A tryptophan, the only one in the site, lay on a strand of the target, riboflavin synthase from the PVC group. The site ran from there across a helical stretch rich in small residues to further strands bearing both charged and hydrophobic side chains.

Target sequence: MFTGIVEETGEIISFAEGAESWRLVIRAERVLSDLGIGDSLACNGCCLTVVEIQGNQLSFDLLDETVRLTSLAGLQPGDLINLERSLAANGRFGGHVVSGHVDATGEILVFEERGKNHYLKIRTPAEFRQYLIYKGSIAIDGMSLTVAEVHDDSLAVWLIPHTLEITNLRNRRAGEIVNLEFDLLAKYVERMLAAKEQ

The binder was a nanobody of 122 residues, which began as: QVQLQESGGGLVQAGDSLRLSCTTSGSTRRIFAMGWFRQAPGEEREFGASIIPGGSAYYADSVKGRFTISRDNAKNTVYLQMNSLKAEDTAVYYCAAGKSNRVRDVEAYDYWGQGTQVTVSS

In silico complex, binder last:
């Protein structure tokens, strides 16, 4: 369970295929302080299990399905990756409920400075449009963000400069693919309404 | 390591349909995106369409609604179905494969086929 508050960016070291799984290796700093083998870490919003720790490097094994359903395999050595440890019992709940189970990928359509802030517009799959709520929450690459605009095939959010400084957004460009997780509350509401109509 | 072979090009009339195929060989597990780009004489290569694992597809505005990219994983083949062809679609069409999530960017594609000519007469 995560909150969508990114703690730091890691750096992709390597991403290689194995016999039955893929091995992702990243460099990190802050999250290492209390992270152990078997712990969960959100990596661009995808919940991964730590399988190896060597110095400042973390390794994860990914299933083929995870590679297929997320943007992780499109990351290159040197790219930034958003990191968040699972919520500690004494931790702050600063964002919204983020499961770390990526629902879909989206495409950055517009990313530009507008005044003091930045505007980010993301193409979204049409089948997920009902989960987009004006002023609701969405996780984009593991960042809990407030939906400012809802369109038929896209959404937009506004970003303060601090968010760019602490996340992978400082190196993102239009045309790049991001992970999306829609708000769990919206999914439960949909299911409850569907059950009521039967 | 990755080799791409296009097929299906030819001469057609405006309004016709044409289906291009791109067969991949070699190690493709590290490939994130497969795409189709095109180049008219005297122009730079331009993005047409791309597809990533999981089936999400991306299109240039000029071809959206007329072209459909798809893939057959069992045959290691990516298709471009081109409908309602126009004279402006005349170009050499290139299949490309890339490791990066910059799915529209020609410079992000690492492997290229030799191209297949599509000519649309009015």
């Amino acid at each position: 369970m995560f909150t969508g508050i990114v703690e730091e960016t890691g750096e992709i070291i390597s991403f290689a295929e194995g016999a039955e799984s893929w091995r992702l290796v990243i460099r990190a700093e802050r999250v290492l302080s209390d992270l152990g083998i078997g712990d969960s870490l959100a990596c661009n919003g995808c919940c991964l299990t730590v399988v190896e720790i060597q110095g400042n490097q973390l390794s994860f094994d990914l299933l083929d399905e995870t590679v297929r359903l997320t943007s992780l395999a499109g990351l290159q050595p040197g790219d930034l990756i958003n990191l968040e440890r699972s919520l500690a019992a004494n931790g702050r709940f600063g964002g919204h409920v983020v499961s770390g189970h990526v629902d879909a990928t989206g495409e950055i359509l517009v990313f530009e400075e507008r005044g003091k802030n930045h505007y980010l517009k993301i193409r979204t799959p049409a089948e997920f449009r009902q989960y987009l709520i004006y002023k609701g929450s969405i996780a984009i690459d593991g960042m809990s963000l407030t939906v400012a605009e809802v369109h038929d095939d896209s959404l937009a959010v506004w970003l303060i400069p601090h968010t760019l400084e602490i996340t992978n957004l400082r190196n993102r460009r239009a045309g790049e693919i991001v992970n999306l997780e829609f708000d769990l509350l919206a999914k439960y509401v949909e299911r409850m309404l569907a059950a009521k109509e039967q | 390591q990755v080799q791409l072979q296009e097929s299906g090009g030819g001469l057609v009339q405006a309004g016709d349909s044409l289906r291009l195929s791109c067969t991949t060989s070699g190690s493709t597990r590290r490939i994130f995106a497969m795409g189709w780009f095109r180049q008219a004489p005297g122009e730079e290569r331009e993005f047409g369409a791309s597809i990533i694992p999981g089936g999400s597809a991306y299109y240039a505005d000029s071809v959206k609604g007329r072209f459909t990219i798809s893939r057959d994983n069992a045959k290691n083949t990516v298709y471009l179905q081109m409908n309602s062809l126009k004279a402006e679609d005349t170009a050499v069409y290139y299949c490309a494969a890339g490791k990066s999530n910059r799915v529209r960017d020609v410079e992000a594609y690492d492997y290229w086929g030799q191209g297949t000519q599509v000519t649309v007469s009015s």

Numbering ran sequentially along each chain and followed no antibody scheme. Every structure was a prediction, and every verdict on binding was computed from those models rather than measured.

In the starting model, the binder's CDR1 set R29 and R30 against that tryptophan, target W22, and laid F32 over the helical stretch. CDR2 reached target R68, E107 and I177, while CDR3 met target G74, Q76, E107 and I177. Each variant carried one or more replacements in the binder and was compared with the incumbent, the best design up to that point.

The first variant was F32H+S100K. F32 in CDR1 had rested on target S71, A73 and G74, while S100 in CDR3 had only grazed target G74 and Q76. The pair was predicted to be very harmful, and no reliable bound arrangement emerged. A smaller, more polar ring may have covered the helical surface poorly, although the added lysine could also have contributed.

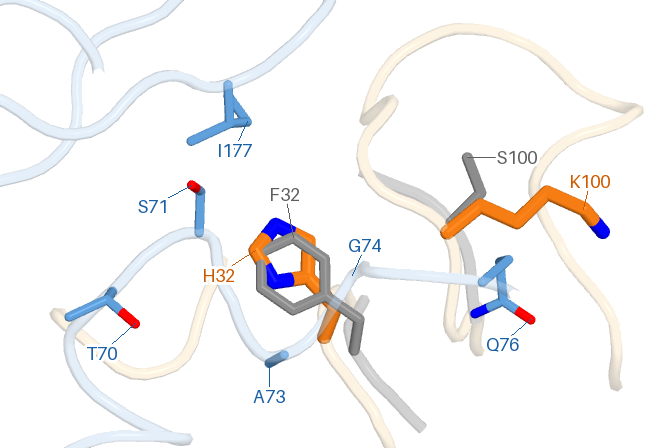
F32H+S100K near target S71, A73, G74 and Q76, with old side chains in gray, new ones in orange and target residues in blue. Here and below, any dashes link polar atoms that lie close in one sampled model; the text counts only contacts that most of the models share.

V103I lengthened a CDR3 side chain that had leaned against target I177. It was expected to enhance affinity, and this variant became the incumbent. I103 kept the same partner, and binder S100 settled against target Q76. The extra carbon probably gave a closer fit between the hydrophobic side chains.

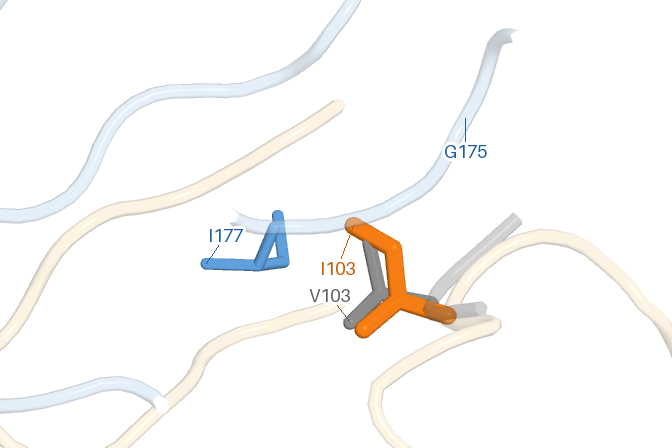
V103I beside target G175 and I177.

F32S+P53W exchanged the CDR1 ring, which now touched target I177 as well as S71, A73 and G74, and a CDR2 proline lying against target R68. Affinity was expected to be greatly reduced. The binder could not be placed with confidence. Loss of the phenyl ring and crowding by tryptophan were both plausible causes.

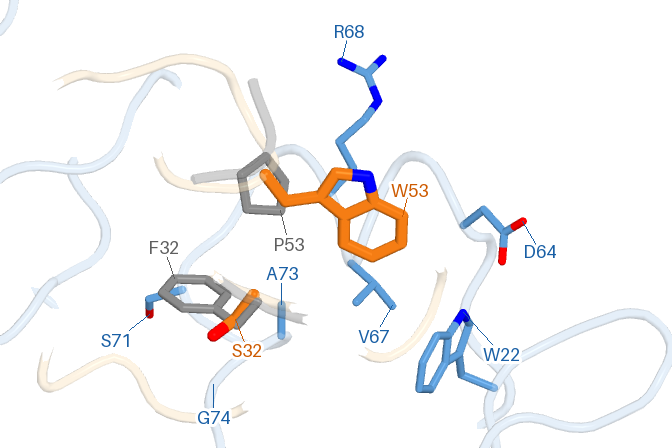
F32S+P53W among target W22, R68, S71, A73 and G74.

S100G+N101R altered neighbours in CDR3. S100 had contacted target Q76; N101 had touched target G74 and I177 and hydrogen-bonded to their backbones. This combination was predicted to be strongly harmful, and its pose was too uncertain to interpret. Glycine may have loosened the loop, or arginine may have fitted poorly where asparagine had been.

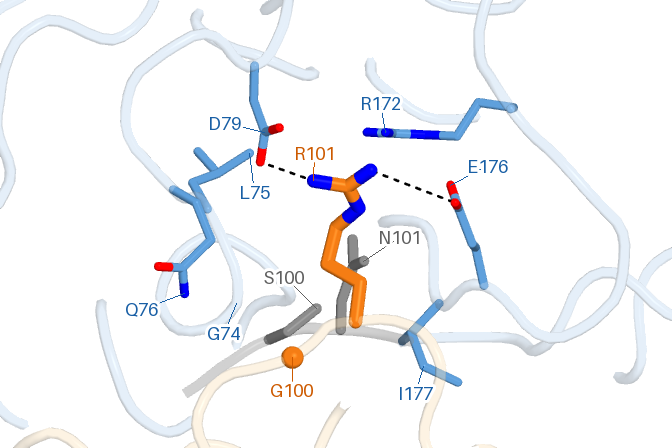
S100G+N101R with target G74, Q76, R172 and I177.

F32L changed only the residue covering target S71, A73, G74 and I177. The replacement was expected to reduce affinity sharply, and it yielded no dependable model of the complex. Since leucine is also hydrophobic, the result suggested that the position needed the size or flat face of phenylalanine as well.

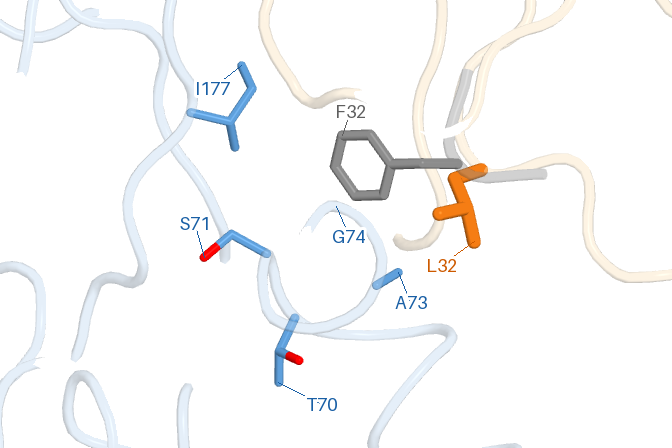
F32L facing target S71, A73, G74 and I177.

In G54N+S100N, asparagine replaced a CDR2 glycine that had scarcely reached target R68 and the CDR3 serine beside target Q76. The pair was predicted to be very helpful and was carried forward. N54 formed a main-chain hydrogen bond with the backbone of target R68, lay against L69 and hydrogen-bonded to T105, whereas N100 simply retained target Q76. Elsewhere, binder R30 regained bonds to the backbone of target A73 and L75, binder R29 lost target W22 and a salt bridge to D64, and binder N101 lost its bond to target I177. The new CDR2 contacts offered the likeliest explanation, but neither replacement was tested alone.

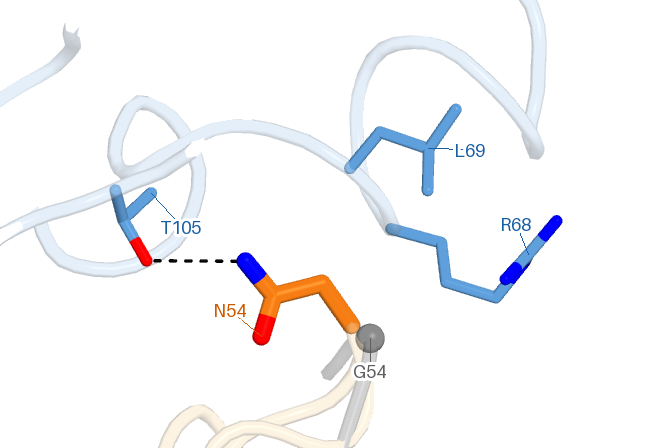
G54N alongside target R68, L69 and T105.

N101R was then made alone, at a residue that had touched target G74 and paired with it backbone to backbone. A large reduction in affinity was expected. R101 reached target S71, G74, L75 and I177 and made a main-chain bond with I177, but its positive charge came close to target R172. Binder R30 also stopped resting on target F15, and binder N100 on target Q76. Charge repulsion and added bulk probably outweighed the wider contact.

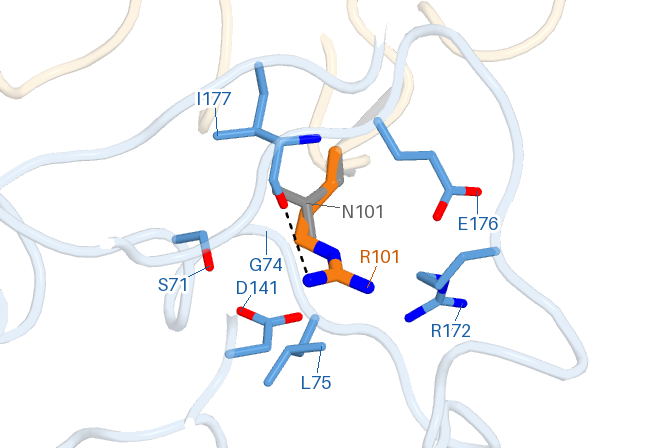
N101R amid target S71, G74, L75, R172 and I177.

F32I put a beta-branched side chain in place of the ring spanning target S71, A73, G74 and I177. It was predicted to be severely harmful. I32 touched only target A73, binder R30 lost its bond to that residue, and binder N54 lost its hold on target R68 and L69. The ring apparently helped to seat CDR2 as well as its own loop.

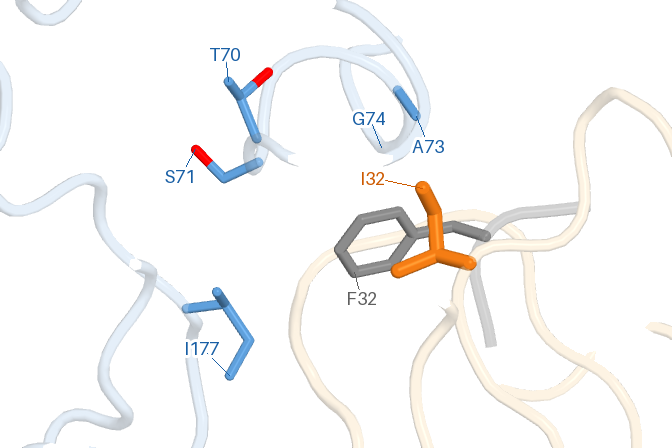
F32I opposite target S71, A73, G74 and I177.

R30H+R104Y replaced two arginines. R30 in CDR1 had hydrogen-bonded to the backbone of target F15, A73 and L75 while lying along F15 and W22. R104 in CDR3 had formed a salt bridge with target E107, near the like charge of target R123. Together the replacements were expected to reduce affinity greatly. H30 touched target A16 and W22 but bonded only to F15; Y104 hydrogen-bonded to target E107 and met G175. Binder N101 traded packing against target G74 for a bond to I177. Histidine was probably too short to bridge the same backbone groups, though the lost salt bridge may also have mattered.

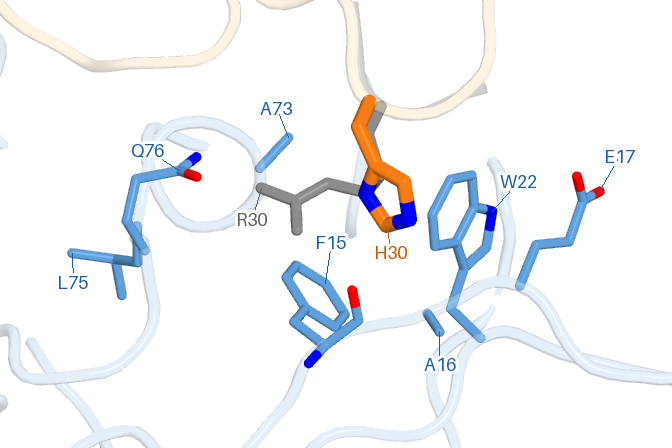
R30H with target F15, A16, W22, A73 and L75.

R29S+R104M changed a CDR1 arginine that by now only brushed target E17, along with the arginine paired with target E107. The variant was predicted to be harmful. S29 made marginal contact with target E17 and W22, and M104 rested against target E107 and G175. Methionine's inability to form a salt bridge was a reasonable explanation, although the effect of R29S could not be separated.

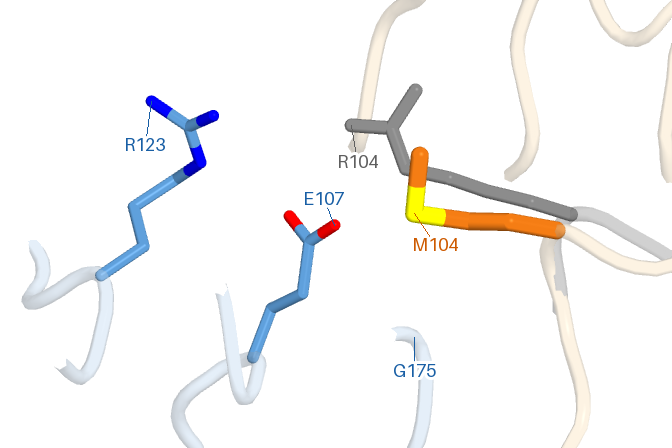
R104M near target E107, R123 and G175.

R30F+F32I altered both the arginine bonded to the backbone of target F15, A73 and L75 and the ring over target S71, A73, G74 and I177. Expected affinity was much reduced, and the modelling settled on no trustworthy placement. F32I had already been very harmful alone in the predictions, so little could be learned about R30F, though a phenyl ring cannot supply arginine's hydrogen bonds.

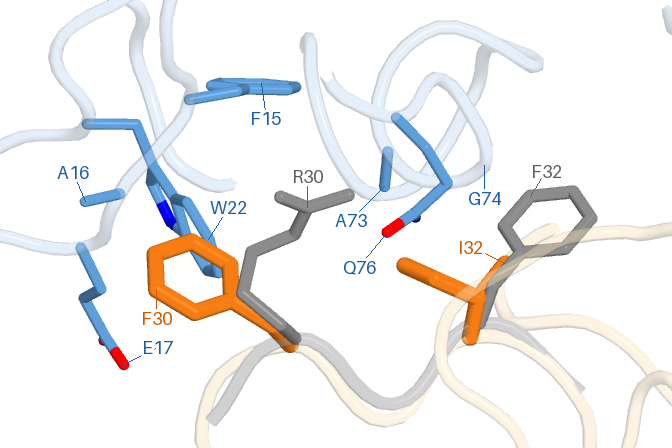
R30F+F32I laid onto the incumbent's pose, with target F15, W22, A73 and G74.

R102D reversed the charge of a CDR3 residue that had lain against target E176. This single replacement was predicted to be highly harmful, leaving the binding geometry unresolved. The likely reason was that aspartate brought a negative charge beside the target's glutamate, where arginine had been complementary.

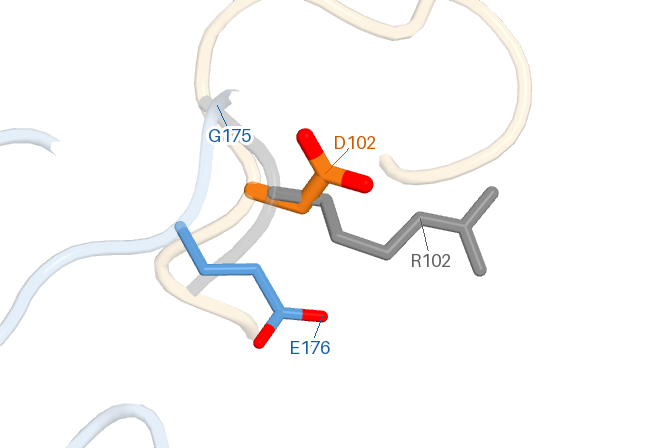
R102D superimposed on the incumbent's pose, beside target G175 and E176.

R30M+R104E returned to the arginine that gripped the target backbone near W22 and the one that bridged to target E107. The pair was expected to reduce affinity. M30 kept contact with target W22 but made no hydrogen bonds, and E104 sat against the like charge of target E107. Either defect could have explained the result, which new contacts from binder I52 and Y58 to target T105 did not offset.

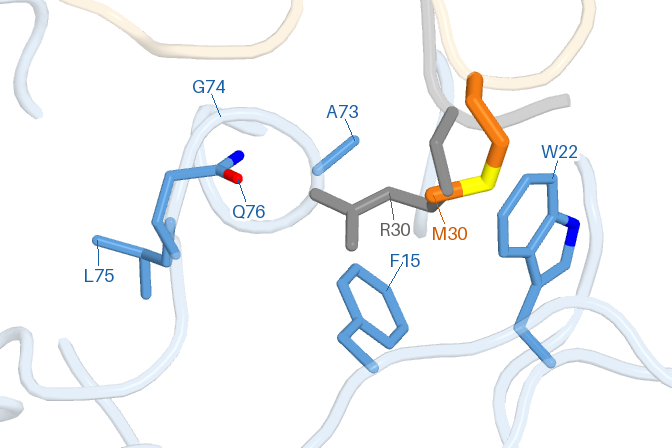
R30M among target F15, W22, A73 and L75.

S56D+N101L combined a replacement in CDR2, where serine had just skimmed target T105, with one at the CDR3 asparagine bonded to target G74. It was predicted to be helpful and became the incumbent. D56 hydrogen-bonded to target T105. L101 nestled against target S71, G74 and E176, with main-chain bonds to G74 and I177. Binder R29 recovered target W22, while binder N100 let go of target Q76. Leucine plausibly filled the space without arginine's charge, but D56 may have shared the credit.

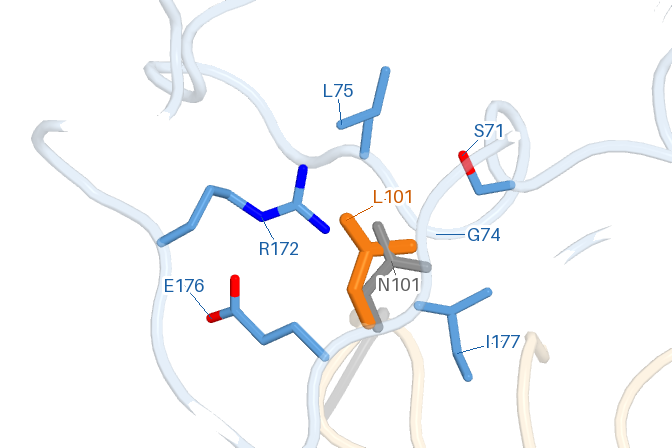
N101L surrounded by target S71, G74, E176 and I177.

L101F enlarged the residue now touching target S71, G74 and E176. A reduction in affinity was expected. F101 preserved the main-chain bonds and contacted target G74, L75, R172, E176 and I177, though no longer S71. These contacts did not clearly explain the outcome; the ring may have been too bulky to sit comfortably.

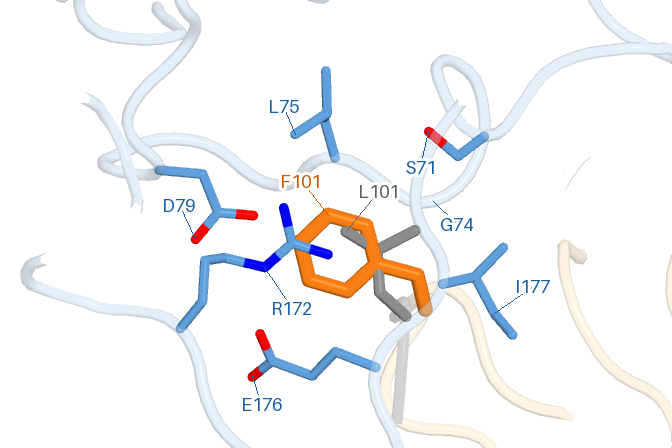
L101F with target G74, L75, R172, E176 and I177.

Y58K+K99S replaced a CDR2 tyrosine lying across target E107, R123 and I177 and a CDR3 lysine whose backbone bonded to target Q76. The combination was predicted to be harmful. S99 kept that bond, but K58 lost target I177 and brought positive charge near target R123. Binder I103 also lost a main-chain bond to target G175, although binder I52 gained contact with target T105, and binder L101 with target L75 and I177. Trading the aromatic ring for a charge seemed the likelier cause, but it was not isolated.

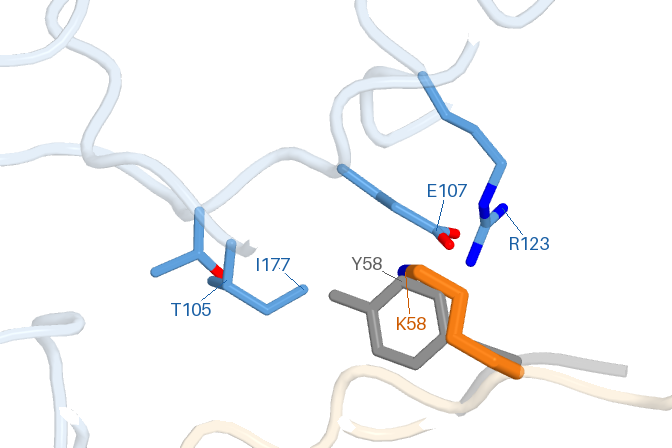
Y58K next to target T105, E107, R123 and I177.

The best design overall carried G54N+S56D+S100N+N101L+V103I. Together these replacements were expected to enhance affinity greatly over the start, and the interface was modelled with confidence.

Final sequence: QVQLQESGGGLVQAGDSLRLSCTTSGSTRRIFAMGWFRQAPGEEREFGASIIPNGDAYYADSVKGRFTISRDNAKNTVYLQMNSLKAEDTAVYYCAAGKNLRIRDVEAYDYWGQGTQVTVSS

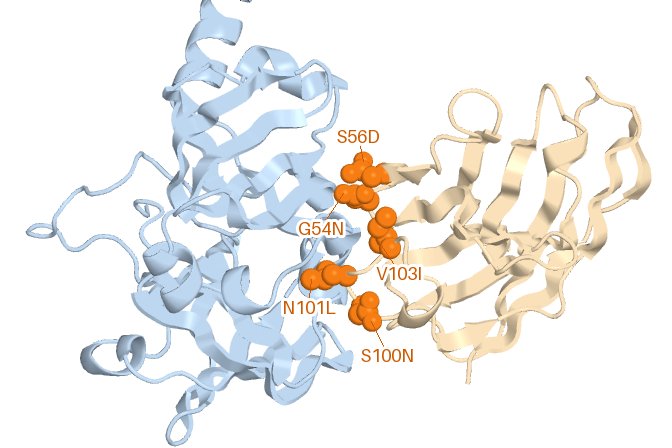
The whole final complex, with the target in pale blue, the binder in pale orange and side chains that differ from the start as orange spheres.

In CDR1, the predictions favored arginine at binder position 30, long enough to lie along target W22 and donate hydrogen bonds to the nearby backbone, although it was only ever replaced in pairs. They clearly favored phenylalanine at position 32, covering target S71, A73 and G74. In CDR2, the preferred design offered short polar side chains at 54 and 56 to target T105 and kept tyrosine at 58. In CDR3, it placed medium-sized hydrophobic residues at 101 and 103, with their main chain bonded to the target's, and arginines at 102 and 104 facing target E176 and E107.

The predictions argued against smaller or aliphatic residues at binder position 32, against giving up arginine's hydrogen bonds at 30, and against a bulky ring at 101. They also disfavored variants that brought new positive charge toward target R172 or R123, or negative charge toward target E107 or E176. On this surface, matching shape and charge appeared to matter more than touching additional residues.